User: The target is an RNA polymerase sigma factor from Actinomycetes.

Target sequence: MTVEEFEEFYAQAAGRLTGQLYVMLGDHHEAQDVVQEAFVKGWGRRRQLDSEGRPEAWIRTVAWRLAVSRWRGRRRTADAWERTAPAGHVDGPGPEAVALVEALRHLPPKQRRTMVLHYVCDLTVEQIAAETSLSPSTIKTHLSRGRATLSRHLQDPRIEEAPDA

Starting minibinder: MSKRERAKRLLELAKKKLETVEIPPSVRRSLRATIRLYEDILEELYPDDNDDDPGISNFIKKIENVVSFLEKAEAQQ

Expert: All structures and outcomes here are computed predictions, not laboratory measurements.

User: Binder Val27 touches target Pro93, Asn58 meets target Pro157 and hydrogen-bonds to the Gln155 backbone, and Lys62 rests on target Leu154. What do Val27Thr, Asn58Ala and Lys62His do?

Expert: This design is a better predicted binder and becomes the template. Thr27 reaches target Gly92 as well as Pro93, while Ala58 loses its hydrogen bond. His62 stays against target Leu154 and bonds to its backbone, which may compensate, though no single change can be credited.

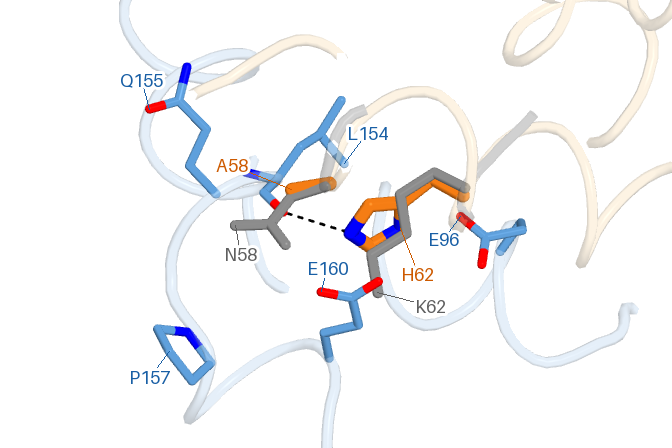
Lys62His and Asn58Ala near target Leu154 and Gln155, with old side chains gray, new ones orange and target residues blue. The close-ups each come from a single predicted structure, whose polar contacts are dashed; the description keeps to bonds found in a majority of the models.

User: What about Leu31Val, Ile41Val and Leu45Ile? Leu31 has no steady partner, Ile41 touches target Arg147 and Ser151, and Leu45 grazes that patch.

Expert: Predicted binding is about the same, so the template stays. Val31 meets target Glu96 and Ile45 meets target Ala148 and Ser151, but Val41 loses Ser151. Gains and losses may cancel.

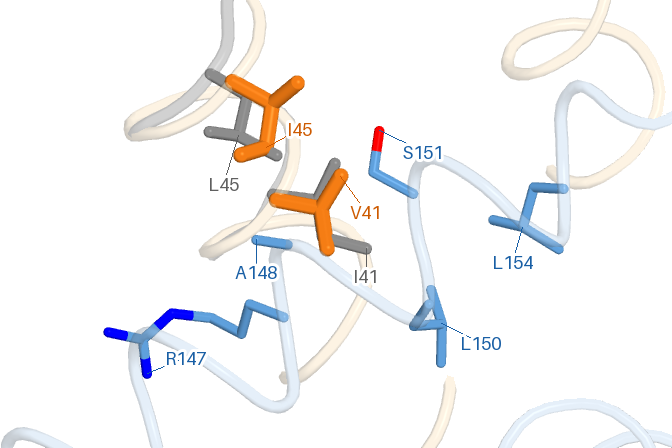
Ile41Val and Leu45Ile beside target Arg147, Ala148 and Ser151.

User: Binder His62 touches target Leu154 and bonds to its backbone. How does His62Gln fare?

Expert: It is a poorer predicted binder. Glutamine keeps both interactions, so the local contacts don't explain the drop. Elsewhere, binder Thr27 loses target Pro93.

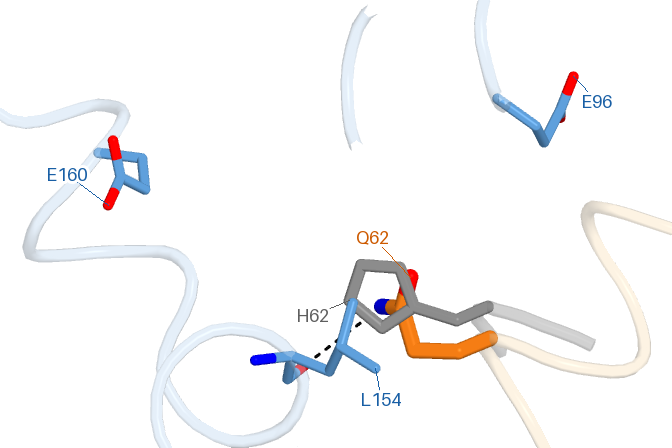
His62Gln near target Glu96 and Leu154.

User: And Leu37Val, Pro47Ser and Phe69Met? Leu37 lies against target Tyr119 and Leu150, Pro47 has no steady contact, and Phe69 covers target Gly94.

Expert: Together they give a better predicted binder, and all three carry forward. Val37 keeps only Tyr119, while binder Ile41 takes up Leu150. Met69 adds target Pro95, and Ser47 remains without a partner. Binder His62 loses its backbone bond, but the rearranged hydrophobic packing may fit better overall.

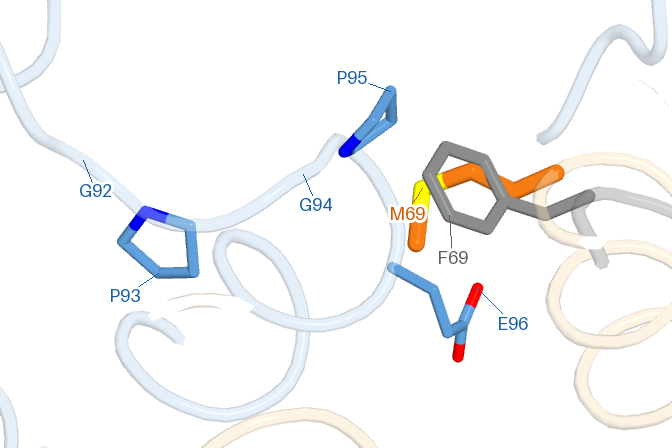
Phe69Met beside target Gly94 and Pro95.

User: Binder Arg36 bonds to the backbone of target His118 and Tyr119 and forms a salt bridge with Asp122. Binder Glu44 pairs with target Arg147, and binder Lys61 has no steady partner. What happens with Arg36Val, Glu44Ala and Lys61Ile?

Expert: The result is a far poorer predicted binder, with no reliable placement on the target. Valine and alanine can supply neither salt bridges nor side-chain hydrogen bonds, so the design probably loses its polar anchors.

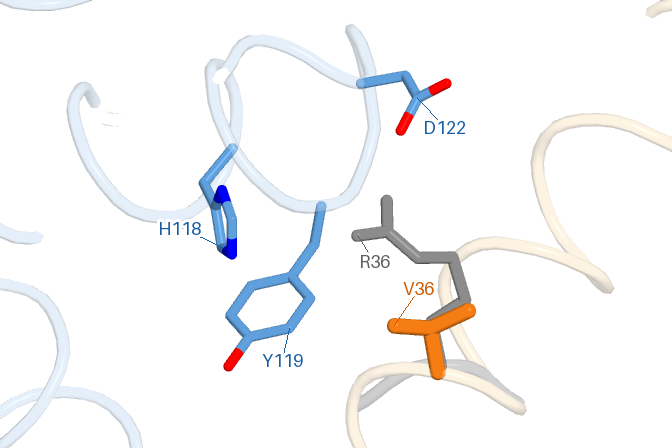
Arg36Val with target His118, Tyr119 and Asp122.

User: What of Arg29Met, Asp40Asn and Glu44Asp? Arg29 touches target Arg16, Asp40 hydrogen-bonds to target Tyr119, and Glu44 pairs with target Arg147.

Expert: This is a far poorer predicted binder, and it shifts on the target. Met29 lies by target Thr18, Gly19, Tyr22 and His28. Asn40 bonds to target Asp122 and the Tyr119 backbone, while Asp44 leaves Arg147 for target His118 and Tyr119. Shortening one acid and neutralizing another may undo the original alignment.

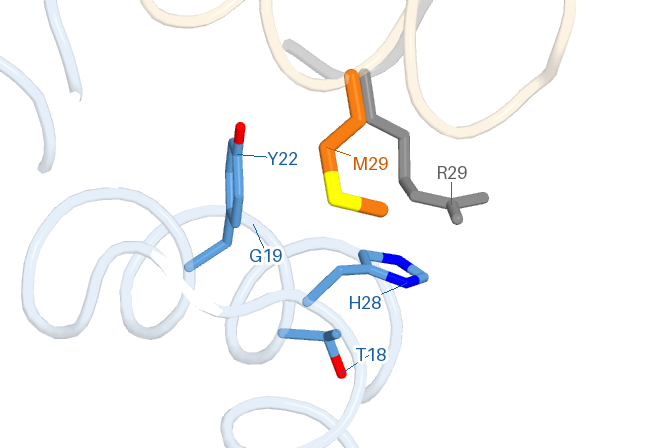
Arg29Met near target Thr18, Tyr22 and His28, with the old binder laid onto the new pose.

User: Suppose the changes are Arg29Glu, Asp40Ala and Ile41Val. Arg29 and Asp40 have those same partners, and Ile41 sits against target Leu150 and Ser151.

Expert: That makes a far poorer predicted binder. Glu29 stays by target Arg16 and bonds to Gln20, and Val41 adds target Leu154. Ala40 touches target Tyr119 and Arg147 but loses the Tyr119 hydrogen bond, a plausible cost that this design doesn't isolate.

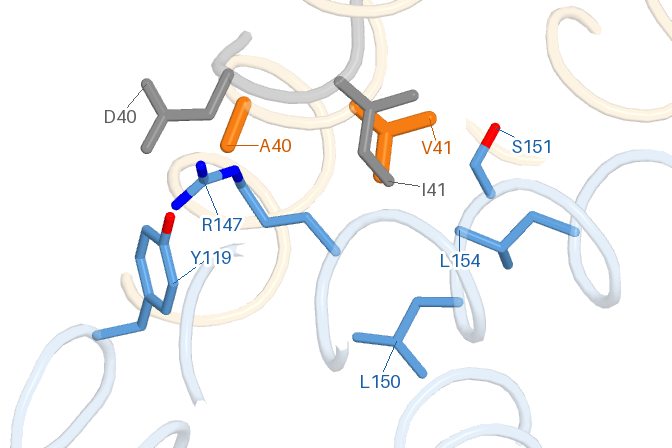
Ile41Val and Asp40Ala among target Tyr119, Arg147, Leu150 and Leu154.

User: Binder Tyr46 has no steady target contact in the template. What does Tyr46Leu do?

Expert: It yields a better predicted binder, the new template. Leu46 has no steady contact either, but binder Thr34 now meets target Glu96, and binder Val37 reaches target Leu100. The benefit seems indirect, perhaps from how the helix settles.

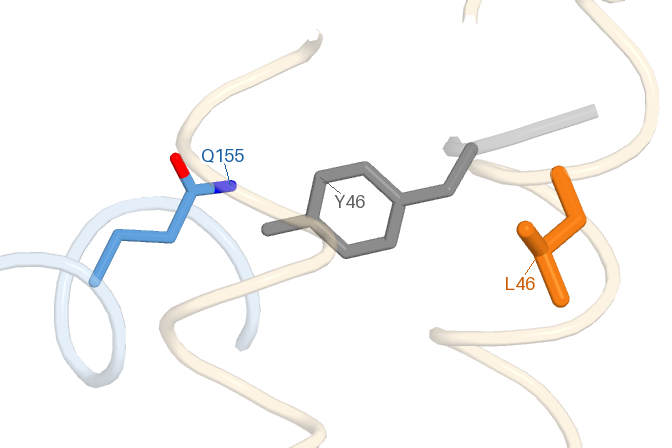
Tyr46Leu with target Gln155.

User: Binder Phe59 nestles against target Ser151, Leu154 and Gln155. How about Phe59Tyr?

Expert: The design is a poorer predicted binder. Tyr59 keeps only Leu154, adding a backbone-to-backbone hydrogen bond, and the new contacts of binder Thr34 and Val37 disappear. Making room for the hydroxyl may disturb the fit.

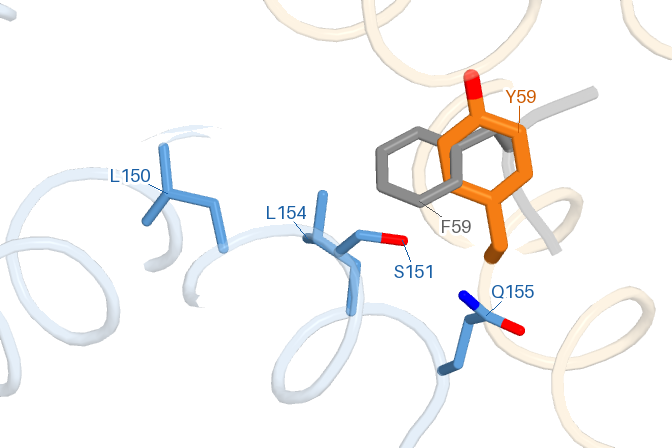
Phe59Tyr beside target Ser151, Leu154 and Gln155.

User: And Val37Arg, where valine touches target Leu100 and Tyr119?

Expert: It is a far poorer predicted binder, and its position on the target becomes uncertain. A long, charged side chain probably cannot be accommodated in this hydrophobic patch.

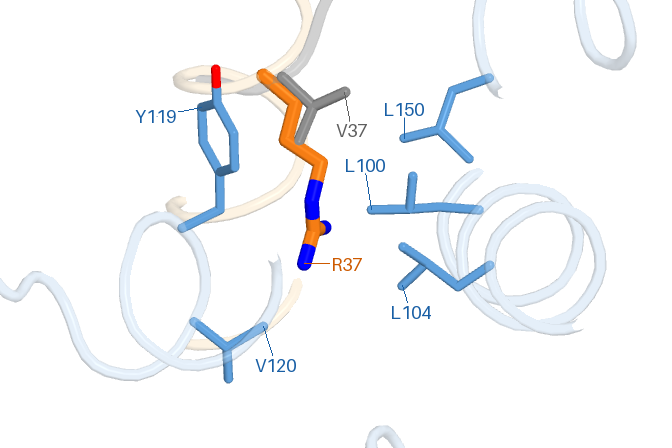
Val37Arg laid onto the template's pose, near target Leu100, Tyr119 and Leu150.

User: Binder Ser30 touches target Pro93, Glu44 pairs with target Arg147, and Leu45 skims target Ser151 and Gln155. What follows from Ser30Gln, Glu44Gln and Leu45Val?

Expert: A poorer predicted binder results. Gln30 adds target Ala97, and Val45 rests on target Arg147, Ala148 and Ser151. Gln44 trades the salt bridge for a hydrogen bond, and the lost charge may outweigh the added packing.

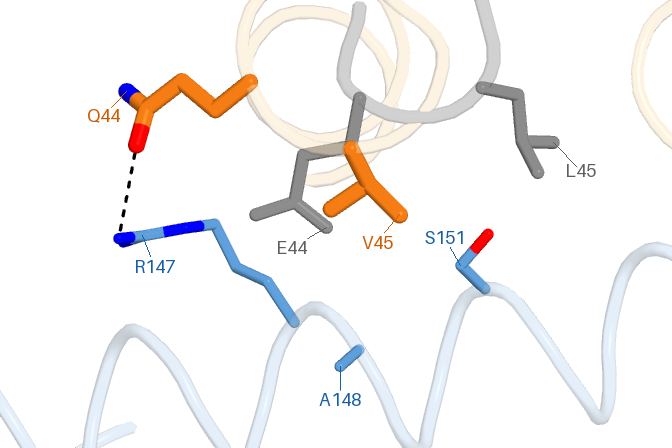
Leu45Val and Glu44Gln near target Arg147, Ala148 and Ser151, with the old binder laid onto the new pose.

User: What about Ser26Ala, Leu45Gln and Val66Ser? Ser26 has no steady partner, Leu45 only skims the target, and Val66 lies against target Glu96.

Expert: They make a poorer predicted binder. Ala26 grazes target Pro93 and Gln45 meets target Ser151, but Ser66 hardly reaches Glu96. Binder Val37 also loses target Leu100, so reduced nonpolar packing may be responsible.

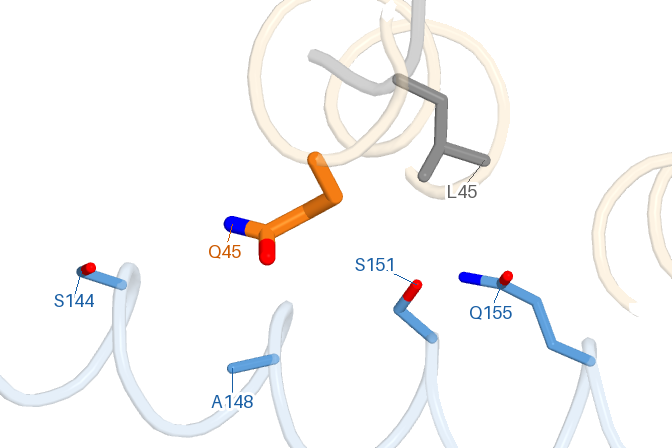
Leu45Gln near target Ala148, Ser151 and Gln155.

User: Binder Arg29 lies against target Arg16, which is also positive. How does Arg29Tyr do?

Expert: It is a poorer predicted binder. Tyr29 touches target Arg16, Gly19 and Val120, but binder Ser30, Thr34 and Val37 lose contacts. Those losses along the helix may cost more than relieving the repulsion gains.

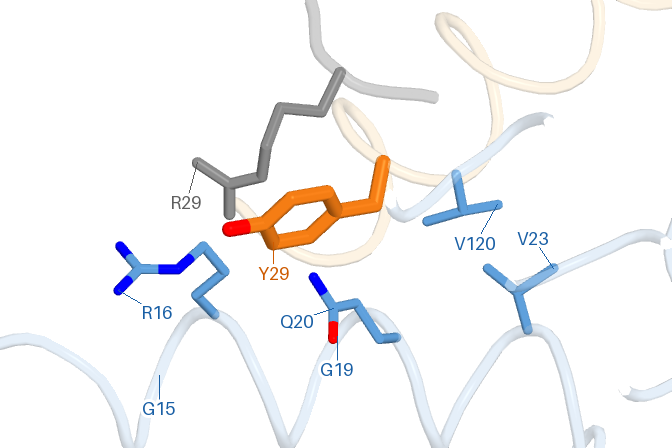
Arg29Tyr among target Arg16, Gly19 and Val120.

User: Binder Ala33 touches target Val120. What does Ala33Val bring?

Expert: Predicted binding is essentially unchanged, and the template keeps alanine. Val33 adds target Tyr119, while binder Arg36 loses its bond to target His118 and binder Arg29 leaves target Arg16. It looks like an even trade.

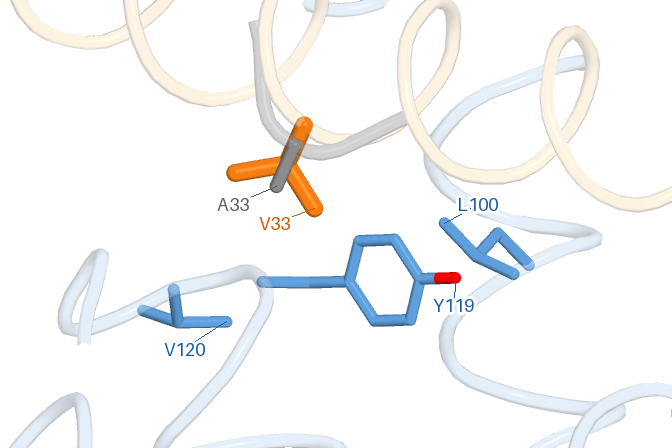
Ala33Val beside target Tyr119 and Val120.

User: Consider Thr27Tyr, Glu44Asn and Phe59Tyr. Thr27 touches target Pro93, Glu44 pairs with target Arg147, and Phe59 meets target Ser151, Leu154 and Gln155.

Expert: This combination is a far poorer predicted binder. Tyr27 bonds to the backbone of target Gly92, but Asn44 only brushes Arg147, and Tyr59 again keeps just Leu154. Losing the salt bridge probably compounds the cost of Phe59Tyr.

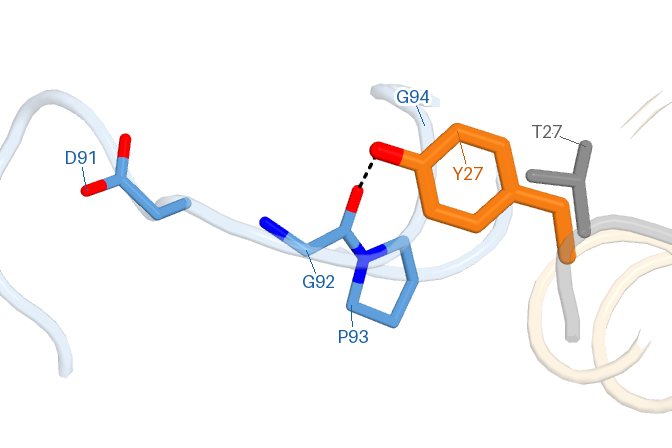
Thr27Tyr beside target Gly92 and Pro93.

User: How about Val37Tyr, Phe59Tyr and Val66Ala? Val37 touches target Leu100 and Tyr119, Phe59 has those same partners, and Val66 meets target Glu96.

Expert: The design is a far poorer predicted binder, with no dependable bound arrangement. Tyrosine may be too bulky at position 37, though Phe59Tyr is unfavorable by itself and Val66Ala may contribute.

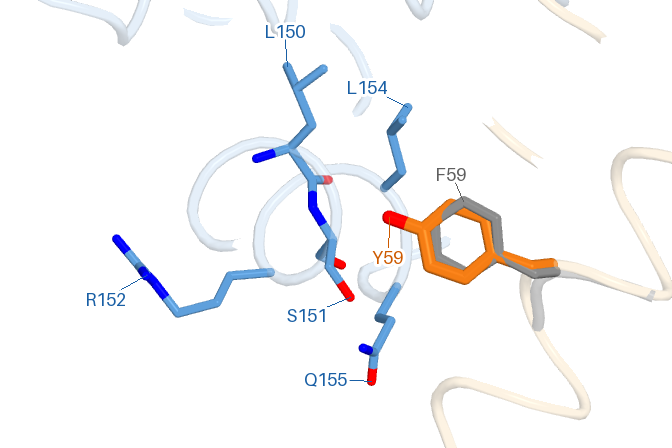
Phe59Tyr laid onto the template's pose, near target Ser151, Leu154 and Gln155.

User: Which design is best overall, and what does this target want?

Expert: The best carries Val27Thr, Leu37Val, Tyr46Leu, Pro47Ser, Asn58Ala, Lys62His and Phe69Met. It is a far better predicted binder than the start, with a confidently modelled interface.

Its sequence: MSKRERAKRLLELAKKKLETVEIPPSTRRSLRATIRVYEDILEELLSDDNDDDPGISAFIKHIENVVSMLEKAEAQQ

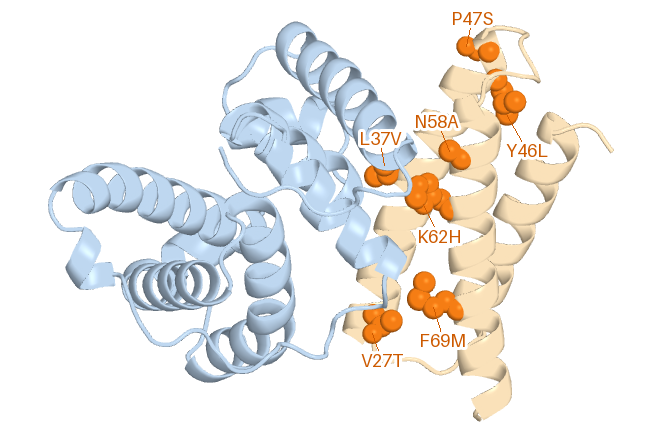
The final complex, with the target pale blue, the binder pale orange and changed side chains as orange spheres.

The predictions favor a hydrophobic center on the binder: compact Val37 against target Leu100 and Tyr119, Ile41 against target Leu150, and Phe59 against target Leu154. Around it they favor charged anchors: Arg36 for target Asp122 and the nearby backbone, Asp40 for target Tyr119, and Glu44 for target Arg147. Every design altering these anchors fares worse, though always with other changes present. Binder Tyr38, His62 and Asn65 hydrogen-bond to target Glu96, with histidine preferred to glutamine at 62, while binder Thr27 and Met69 cover the target's loop at Pro93 and Gly94.

Within the binder, the predictions argue against charge, and probably bulk, at 37, against tyrosine at 29, 46 or 59, and against shortening or neutralizing Glu44. Extra contacts at the edge tend not to help when the central ones are disturbed.